Minibinder designs against a clostridial NYN domain protein

The target was an NYN domain-containing protein from Clostridia.

Target sequence: MDIDIERQFVKRYIDKDYQERLLYEFGSPKKRVNALSRFSHNAEAILKKSVRKNVLTSPDGFQEKDQTVYIISWGENDGVTMPLSDALRYLDNSYSSVILVGSDFSLVKEEAETGYNKIFYLK

Starting binder: PTIEQLEEVIAKMQAFLIRIFEKNLESNGSGKVEDFSEQDRVMVAKLKRKIAKAQAMVAELQQ

Backbone model:
């Protein structure tokens, strides 16, 4: 788990009113899962209004340079850094909370009650 | 979402659920959820709830 990367994500994308609570909860093993779930169900409301948010409906609308990305997720790859292409496959196959943190973008997969999950592309 | 999109998501979640059970049969020799790891137990419960919710939405859209 890389606290500096998670702090950077929170400071860049999360509404000021929620930043300290969310970062504290992400750093707590007992609270992390519930915090991710809460964030994923309410992502649009918790993200900064000034952040550009595009909803991805297909891979064709996604254009980032090859890079490694950091994963915040409920699951086996939580806190792992991997190539973007591998991370996208993990994100596509996940049915729980997944956040990918790139150098100047992030992908946030919402956790909808039906499993039909939107992906927010943040820049 | 459309009925087709929901049915596709349902099928994918059902396939993932099967893979969780197969993994535990291979590694633990048990198909009983109570013998799975906490992470797998939580995921099974989550997937079952989501499948039920998606199926209900399909039924509602078909009215």

All structures and changes in binding described here were computed, not measured.

Design 1. S30T + K53Q changed the binder's Ser30, a loop residue with no steady target contact, and Lys53, which lay in helix 2 against the target's Glu113 and Thr114. The design ranked far worse than the starting binder, which remained the incumbent. No reliable bound arrangement emerged, and the contacts offered no clear reason why such mild substitutions cost so much.

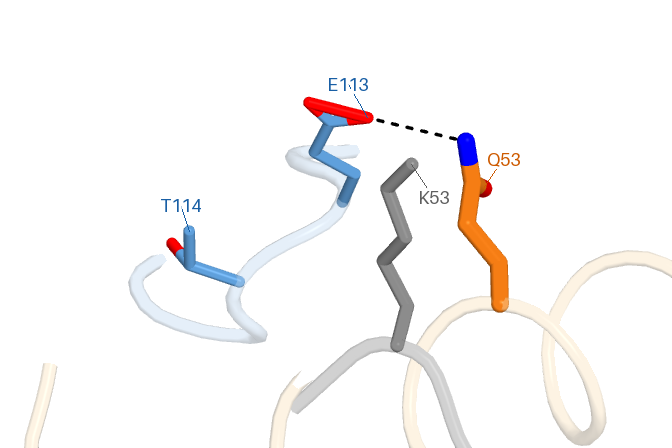
K53Q beside target Glu113 and Thr114, with the old side chain gray, the new one orange and target residues blue. Each close-up shows one of several predicted models, with close polar atoms joined by dashes; the text counts only contacts that most of the models share.

Design 2. L6N + K50N replaced Leu6 in helix 1, which grazed target Thr114 and Tyr116, and Lys50 in helix 2. The lysine formed a salt bridge with target Glu111, hydrogen-bonded to the Ala112 backbone and rested against Glu113. The modelled interaction became much weaker, with no dependable placement of the binder. Short, neutral asparagine probably could not stand in for lysine at this acidic loop, though position 6 may also have mattered.

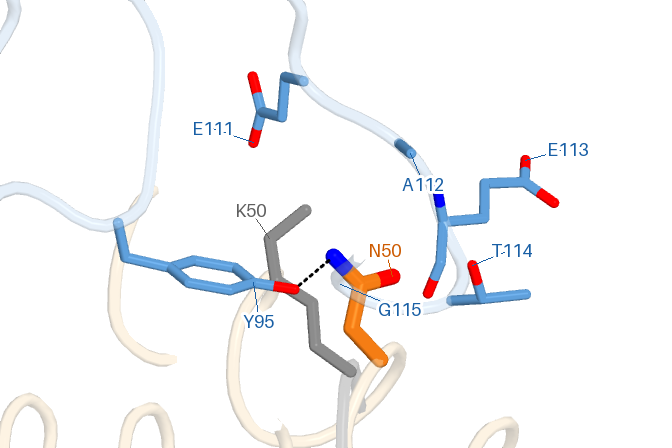
K50N near target Glu111, Ala112 and Glu113.

Design 3. Q39H + K50E altered Gln39, which leaned on target Trp74 from helix 2, and reversed the charge of Lys50, the partner of target Glu111. This pair ranked far below the incumbent, and its position on the target was uncertain. A carboxylate facing Glu111 and Glu113 would be expected to repel them; the histidine's effect could not be separated.

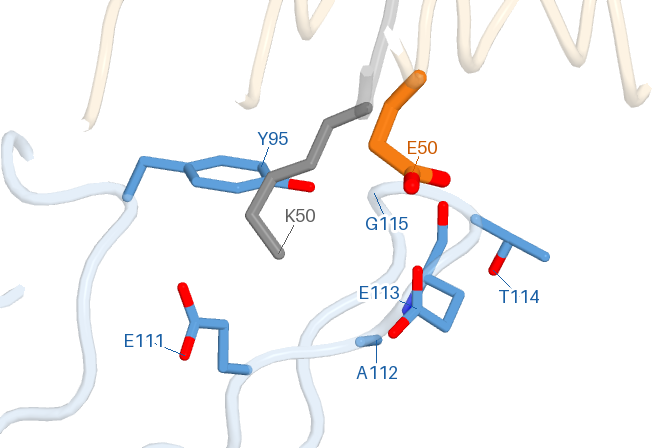
K50E with the target segment from Glu111 to Gly115.

Design 4. K46Q + K50R exchanged both helix 2 lysines that formed salt bridges with target Glu111. A much weaker modelled interaction followed, without a trustworthy complex. Glutamine removed one positive charge, and arginine, while keeping the other, has a broad, flat tip that may not have fitted where the lysine did.

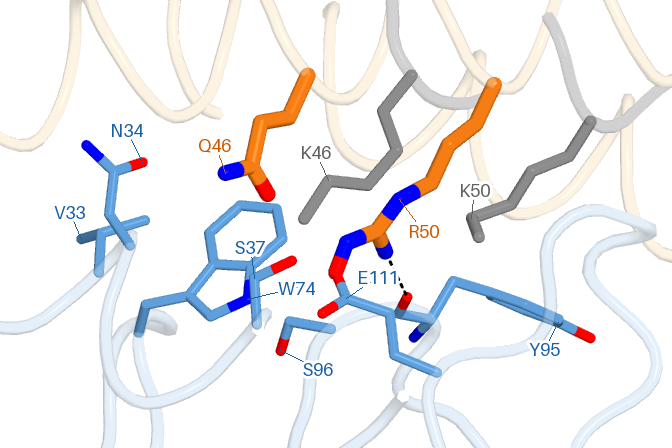
K50R and K46Q with target residues including Trp74, Tyr95, Ser96 and Glu111.

Design 5. V9I + L47E changed Val9, set against target Gly115 and Tyr116 from helix 1, and Leu47, set against target Tyr95 from helix 2. The ranking fell sharply, and the binder found no convincing placement. Putting a charge into a hydrophobic contact was a plausible cause, although the larger isoleucine could also have crowded the target.

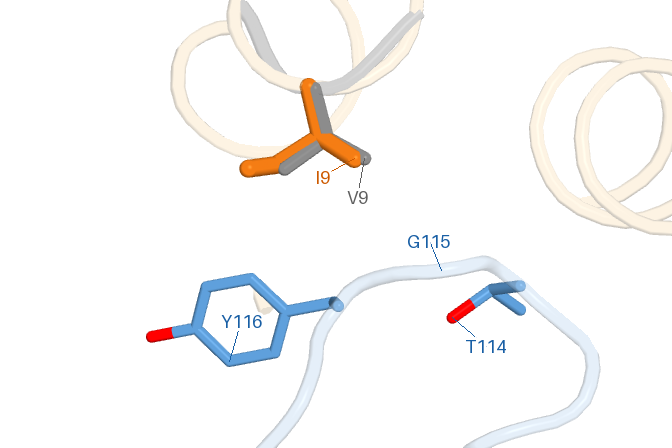
V9I laid onto the earlier design's pose, near target Thr114, Gly115 and Tyr116.

Design 6. Q5D + K53W replaced Gln5 in helix 1, which both touched and hydrogen-bonded to target Tyr116, and Lys53, the neighbour of target Glu113 and Thr114. The modelled interaction weakened greatly, and the bound geometry was unresolved. Aspartate may have been too short to reach Tyr116, or tryptophan too bulky for the polar loop.

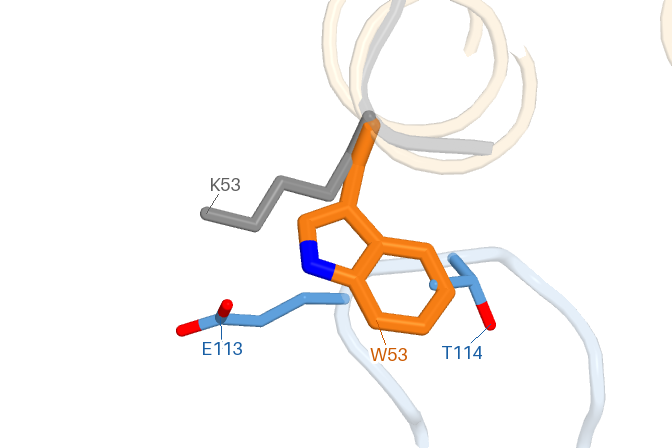
K53W superimposed on the earlier design's pose, beside target Glu113 and Thr114.

Design 7. L6S + V9M changed two helix 1 residues: Leu6, at the fringe of target Thr114 and Tyr116, and Val9, on Gly115 and Tyr116. The result ranked far worse and gave no credible docking. Glycine lets a partner approach the backbone closely, which may have suited compact valine better than methionine. Serine could also have loosened the binder's own helical packing.

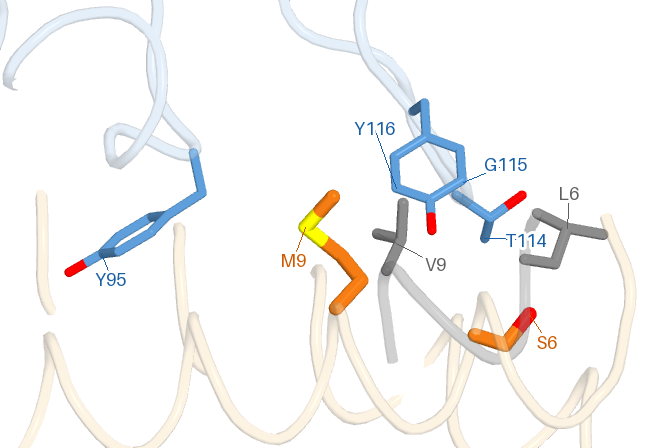
V9M and L6S near target Tyr95, Thr114, Gly115 and Tyr116.

Design 8. K46A + K50R substituted the two binder lysines paired with target Glu111. The modelled interaction was far weaker than the incumbent's, with the binder's location in doubt. As in design 4, arginine at 50 did not make up for a neutral residue at 46, but neither design showed whether arginine alone would be tolerated.

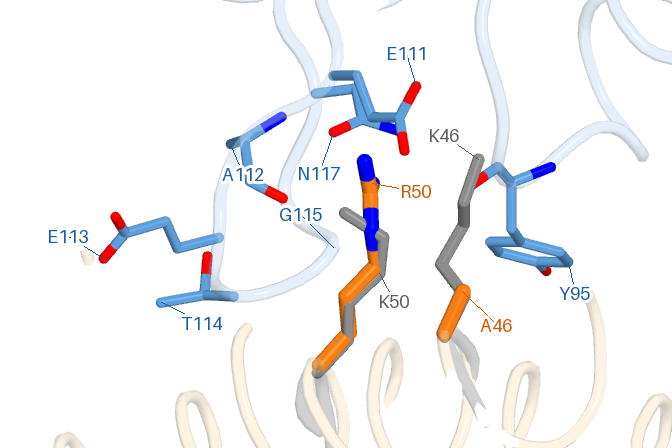
K50R and K46A laid onto the earlier design's pose, by target Tyr95 and Glu111 to Gly115.

Design 9. K12Y + A54N replaced Lys12 in helix 1, which only brushed target Tyr95, and Ala54 in helix 2, which sat against target Thr114. It ranked much worse, and no well-defined complex formed. Both substitutions added bulk, and the alanine's contact with Thr114 suggested little spare room there.

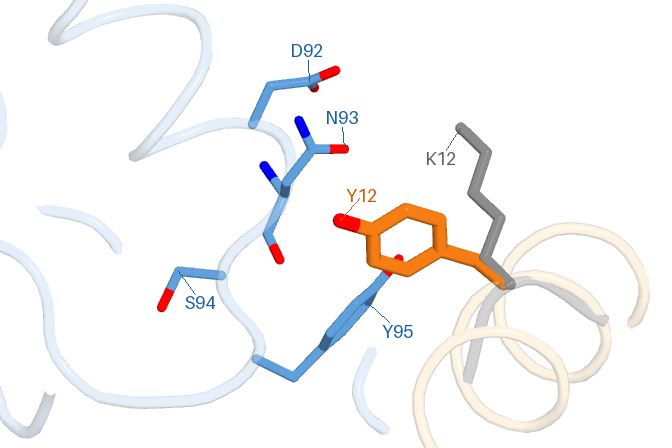
K12Y on the earlier design's pose, with target Asp92, Asn93, Ser94 and Tyr95.

Design 10. K53G + A54R changed adjacent helix 2 residues, Lys53 on target Glu113 and Thr114, and Ala54 on Thr114. The modelled interaction weakened severely, leaving no reliable binding geometry. Glycine removed a contacting side chain and tends to destabilize helices, while arginine may have overfilled the alanine's space.

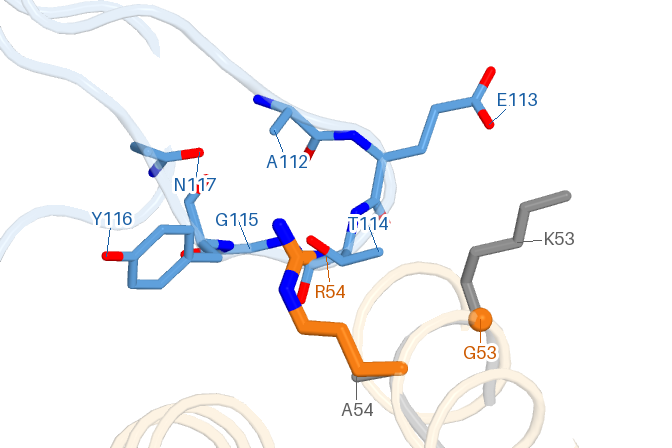
A54R and K53G overlaid on the earlier design's pose, along target Ala112 to Asn117.

Design 11. F16V + K53N replaced Phe16, which lay against target Tyr95 from helix 1, and Lys53, which lay against target Glu113 and Thr114. The design ranked better and became the incumbent, carrying both substitutions forward. Asn53 kept the lysine's contacts and added a hydrogen bond to the Glu113 backbone, while Val16 only skimmed Tyr95. The short amide may have met that backbone at a distance that the glutamine of design 1 did not, but the gain could not be assigned to either substitution alone.

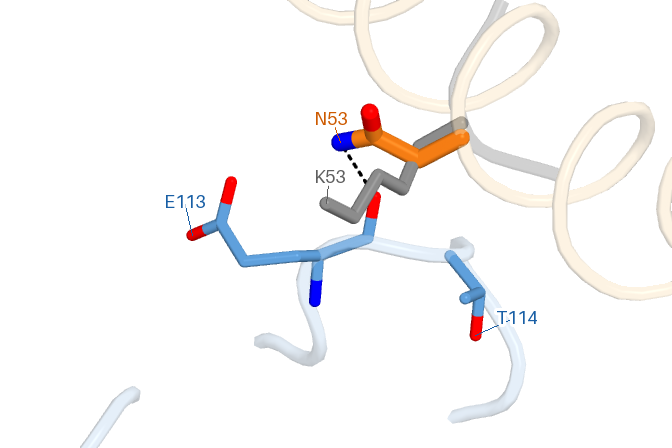
K53N next to target Glu113 and Thr114.

Design 12. P1M + E34S changed the binder's N-terminal Pro1, which touched target Tyr116, and Glu34, a loop residue without steady target contact. Against the new incumbent it ranked far worse, and its placement was uncertain. Losing proline's rigid ring against the tyrosine may have contributed, but the contacts did not explain so large a drop.

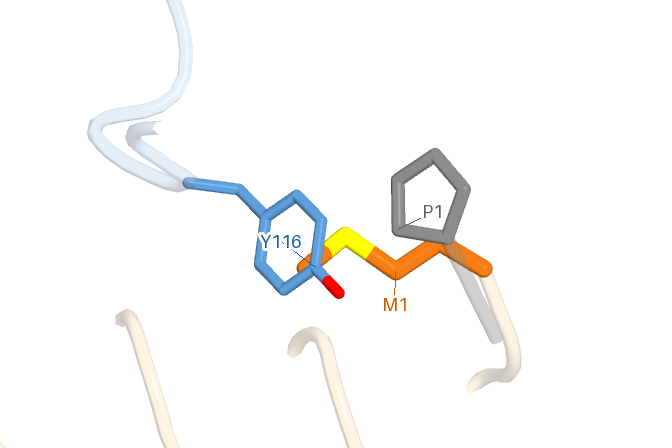
P1M placed on the earlier design's pose, beside target Tyr116.

Design 13. Q5I + N53Y replaced two hydrogen-bonding binder residues: Gln5, bonded to target Tyr116, and Asn53, bonded to the target's Glu113 backbone. The modelled interaction got much weaker. Ile5 still touched Tyr116, and Tyr53 still touched Glu113 and Thr114, but both hydrogen bonds were gone. The binder's Leu6 now rested on Thr114 and its Gln39 on Gly75, yet this extra packing apparently did not compensate.

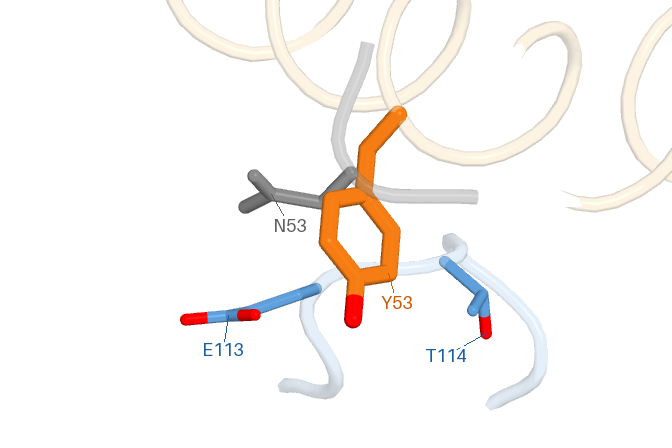
N53Y alongside target Glu113 and Thr114.

Design 14. M43Y + R49M changed two helix 2 residues, Met43 on target Trp74 and Arg49 in marginal contact with target Glu113. The modelled interaction grew stronger, and this design took over as incumbent with both substitutions. Tyr43 kept the Trp74 contact, extended to Tyr95 and Ser96, and hydrogen-bonded to the Tyr95 backbone. Met49 remained marginal. A ring for packing and a hydroxyl for the backbone made tyrosine the likelier contributor, though it was not tested alone.

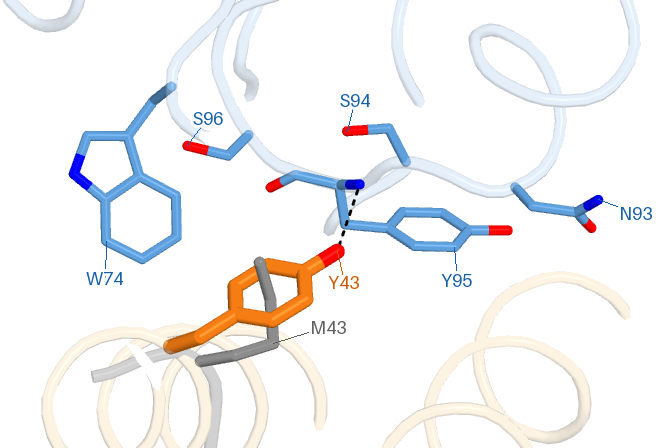
M43Y among target Trp74, Asn93, Ser94, Tyr95 and Ser96.

Design 15. Y43F + K50L removed the hydroxyl of Tyr43, whose side chain bonded to the target's Tyr95 backbone, and replaced Lys50, which engaged target Glu111, Ala112 and Glu113. The design ranked far behind the incumbent and had no dependable bound arrangement. Neither new side chain could make its predecessor's polar contacts. Since earlier incumbents had docked with methionine at 43, the lysine was probably the greater loss.

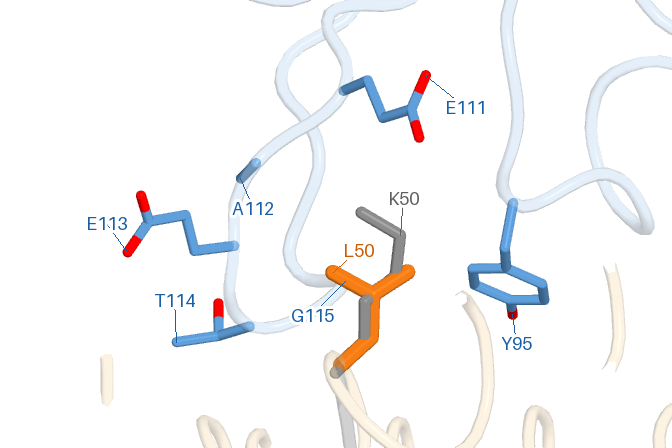
K50L laid onto the earlier design's pose, near target Tyr95, Glu111, Ala112 and Glu113.

Design 16. L6Q + Y43W replaced Leu6, lightly touching target Thr114 and Tyr116, and Tyr43, which lay against target Trp74, Tyr95 and Ser96 and bonded to the Tyr95 backbone. The modelled interaction was much weaker. Trp43 kept the packing and also reached Ser94, but lacked the backbone hydrogen bond. Gln6 bonded to the Thr114 backbone, while the binder's Gln5 lost its bond to Tyr116. The new contacts seemingly did not replace the lost ones, and either substitution could have been responsible.

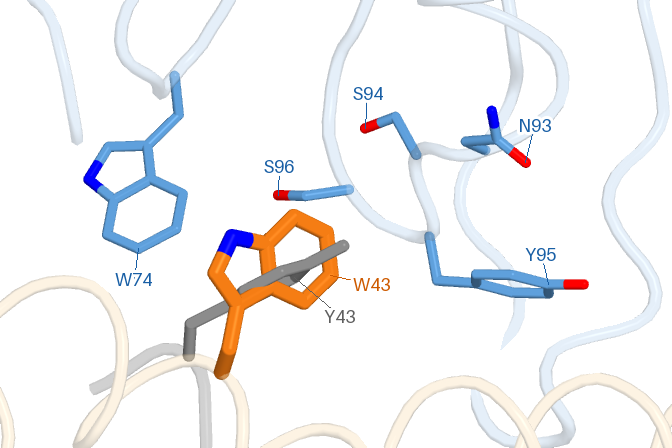
Y43W with target Trp74 and Asn93 to Ser96.

The best design overall was design 14, carrying F16V + M43Y + R49M + K53N. It ranked far better than the starting binder, and its interface was predicted with confidence.

Final binder: PTIEQLEEVIAKMQAVLIRIFEKNLESNGSGKVEDFSEQDRVYVAKLKMKIANAQAMVAELQQ

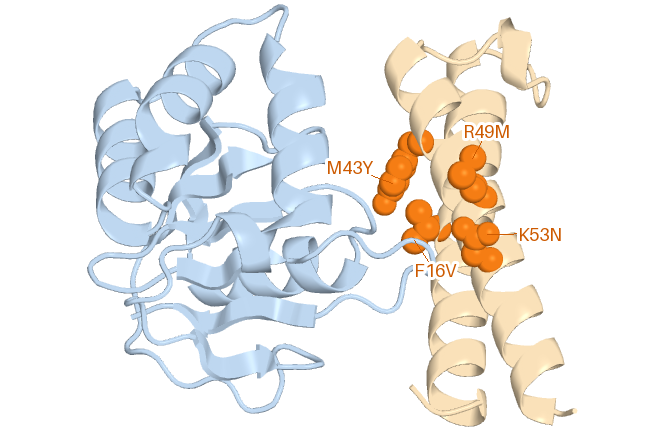
The final complex, with the target pale blue, the binder pale orange and side chains that differ from the start as orange spheres.

Along the target's acidic loop, the predictions favored lysines at binder positions 46 and 50, both paired with Glu111. In the final complex, Lys46 also hydrogen-bonded to target Ser96 and Lys50 to the Ala112 backbone. Further along helix 2, they favored a short amide at 53 for the Glu113 backbone, with small Ala54 and Met57 against Thr114.

At the target's aromatic patch, they favored tyrosine at binder position 43, spanning Trp74, Tyr95 and Ser96 and bonding to the backbone. The binder's Gln39 and Val42 also covered Trp74, and hydrophobic Met13, Val16 and Leu47 met Tyr95, the valine perhaps only lightly. At target Gly115 and Tyr116, the preferred arrangement kept compact Val9, with Pro1 and a hydrogen-bonding Gln5 against the tyrosine.

The predictions argued against replacing the binder's Lys46 or Lys50, putting a negative charge at 47, enlarging 9 or 54, placing large aromatics at 53, making 6 polar, or trading the hydrogen bonds at 5, 43 and 53 for more packing. Every design changed two positions at once, so each of these preferences remained an inference about its position.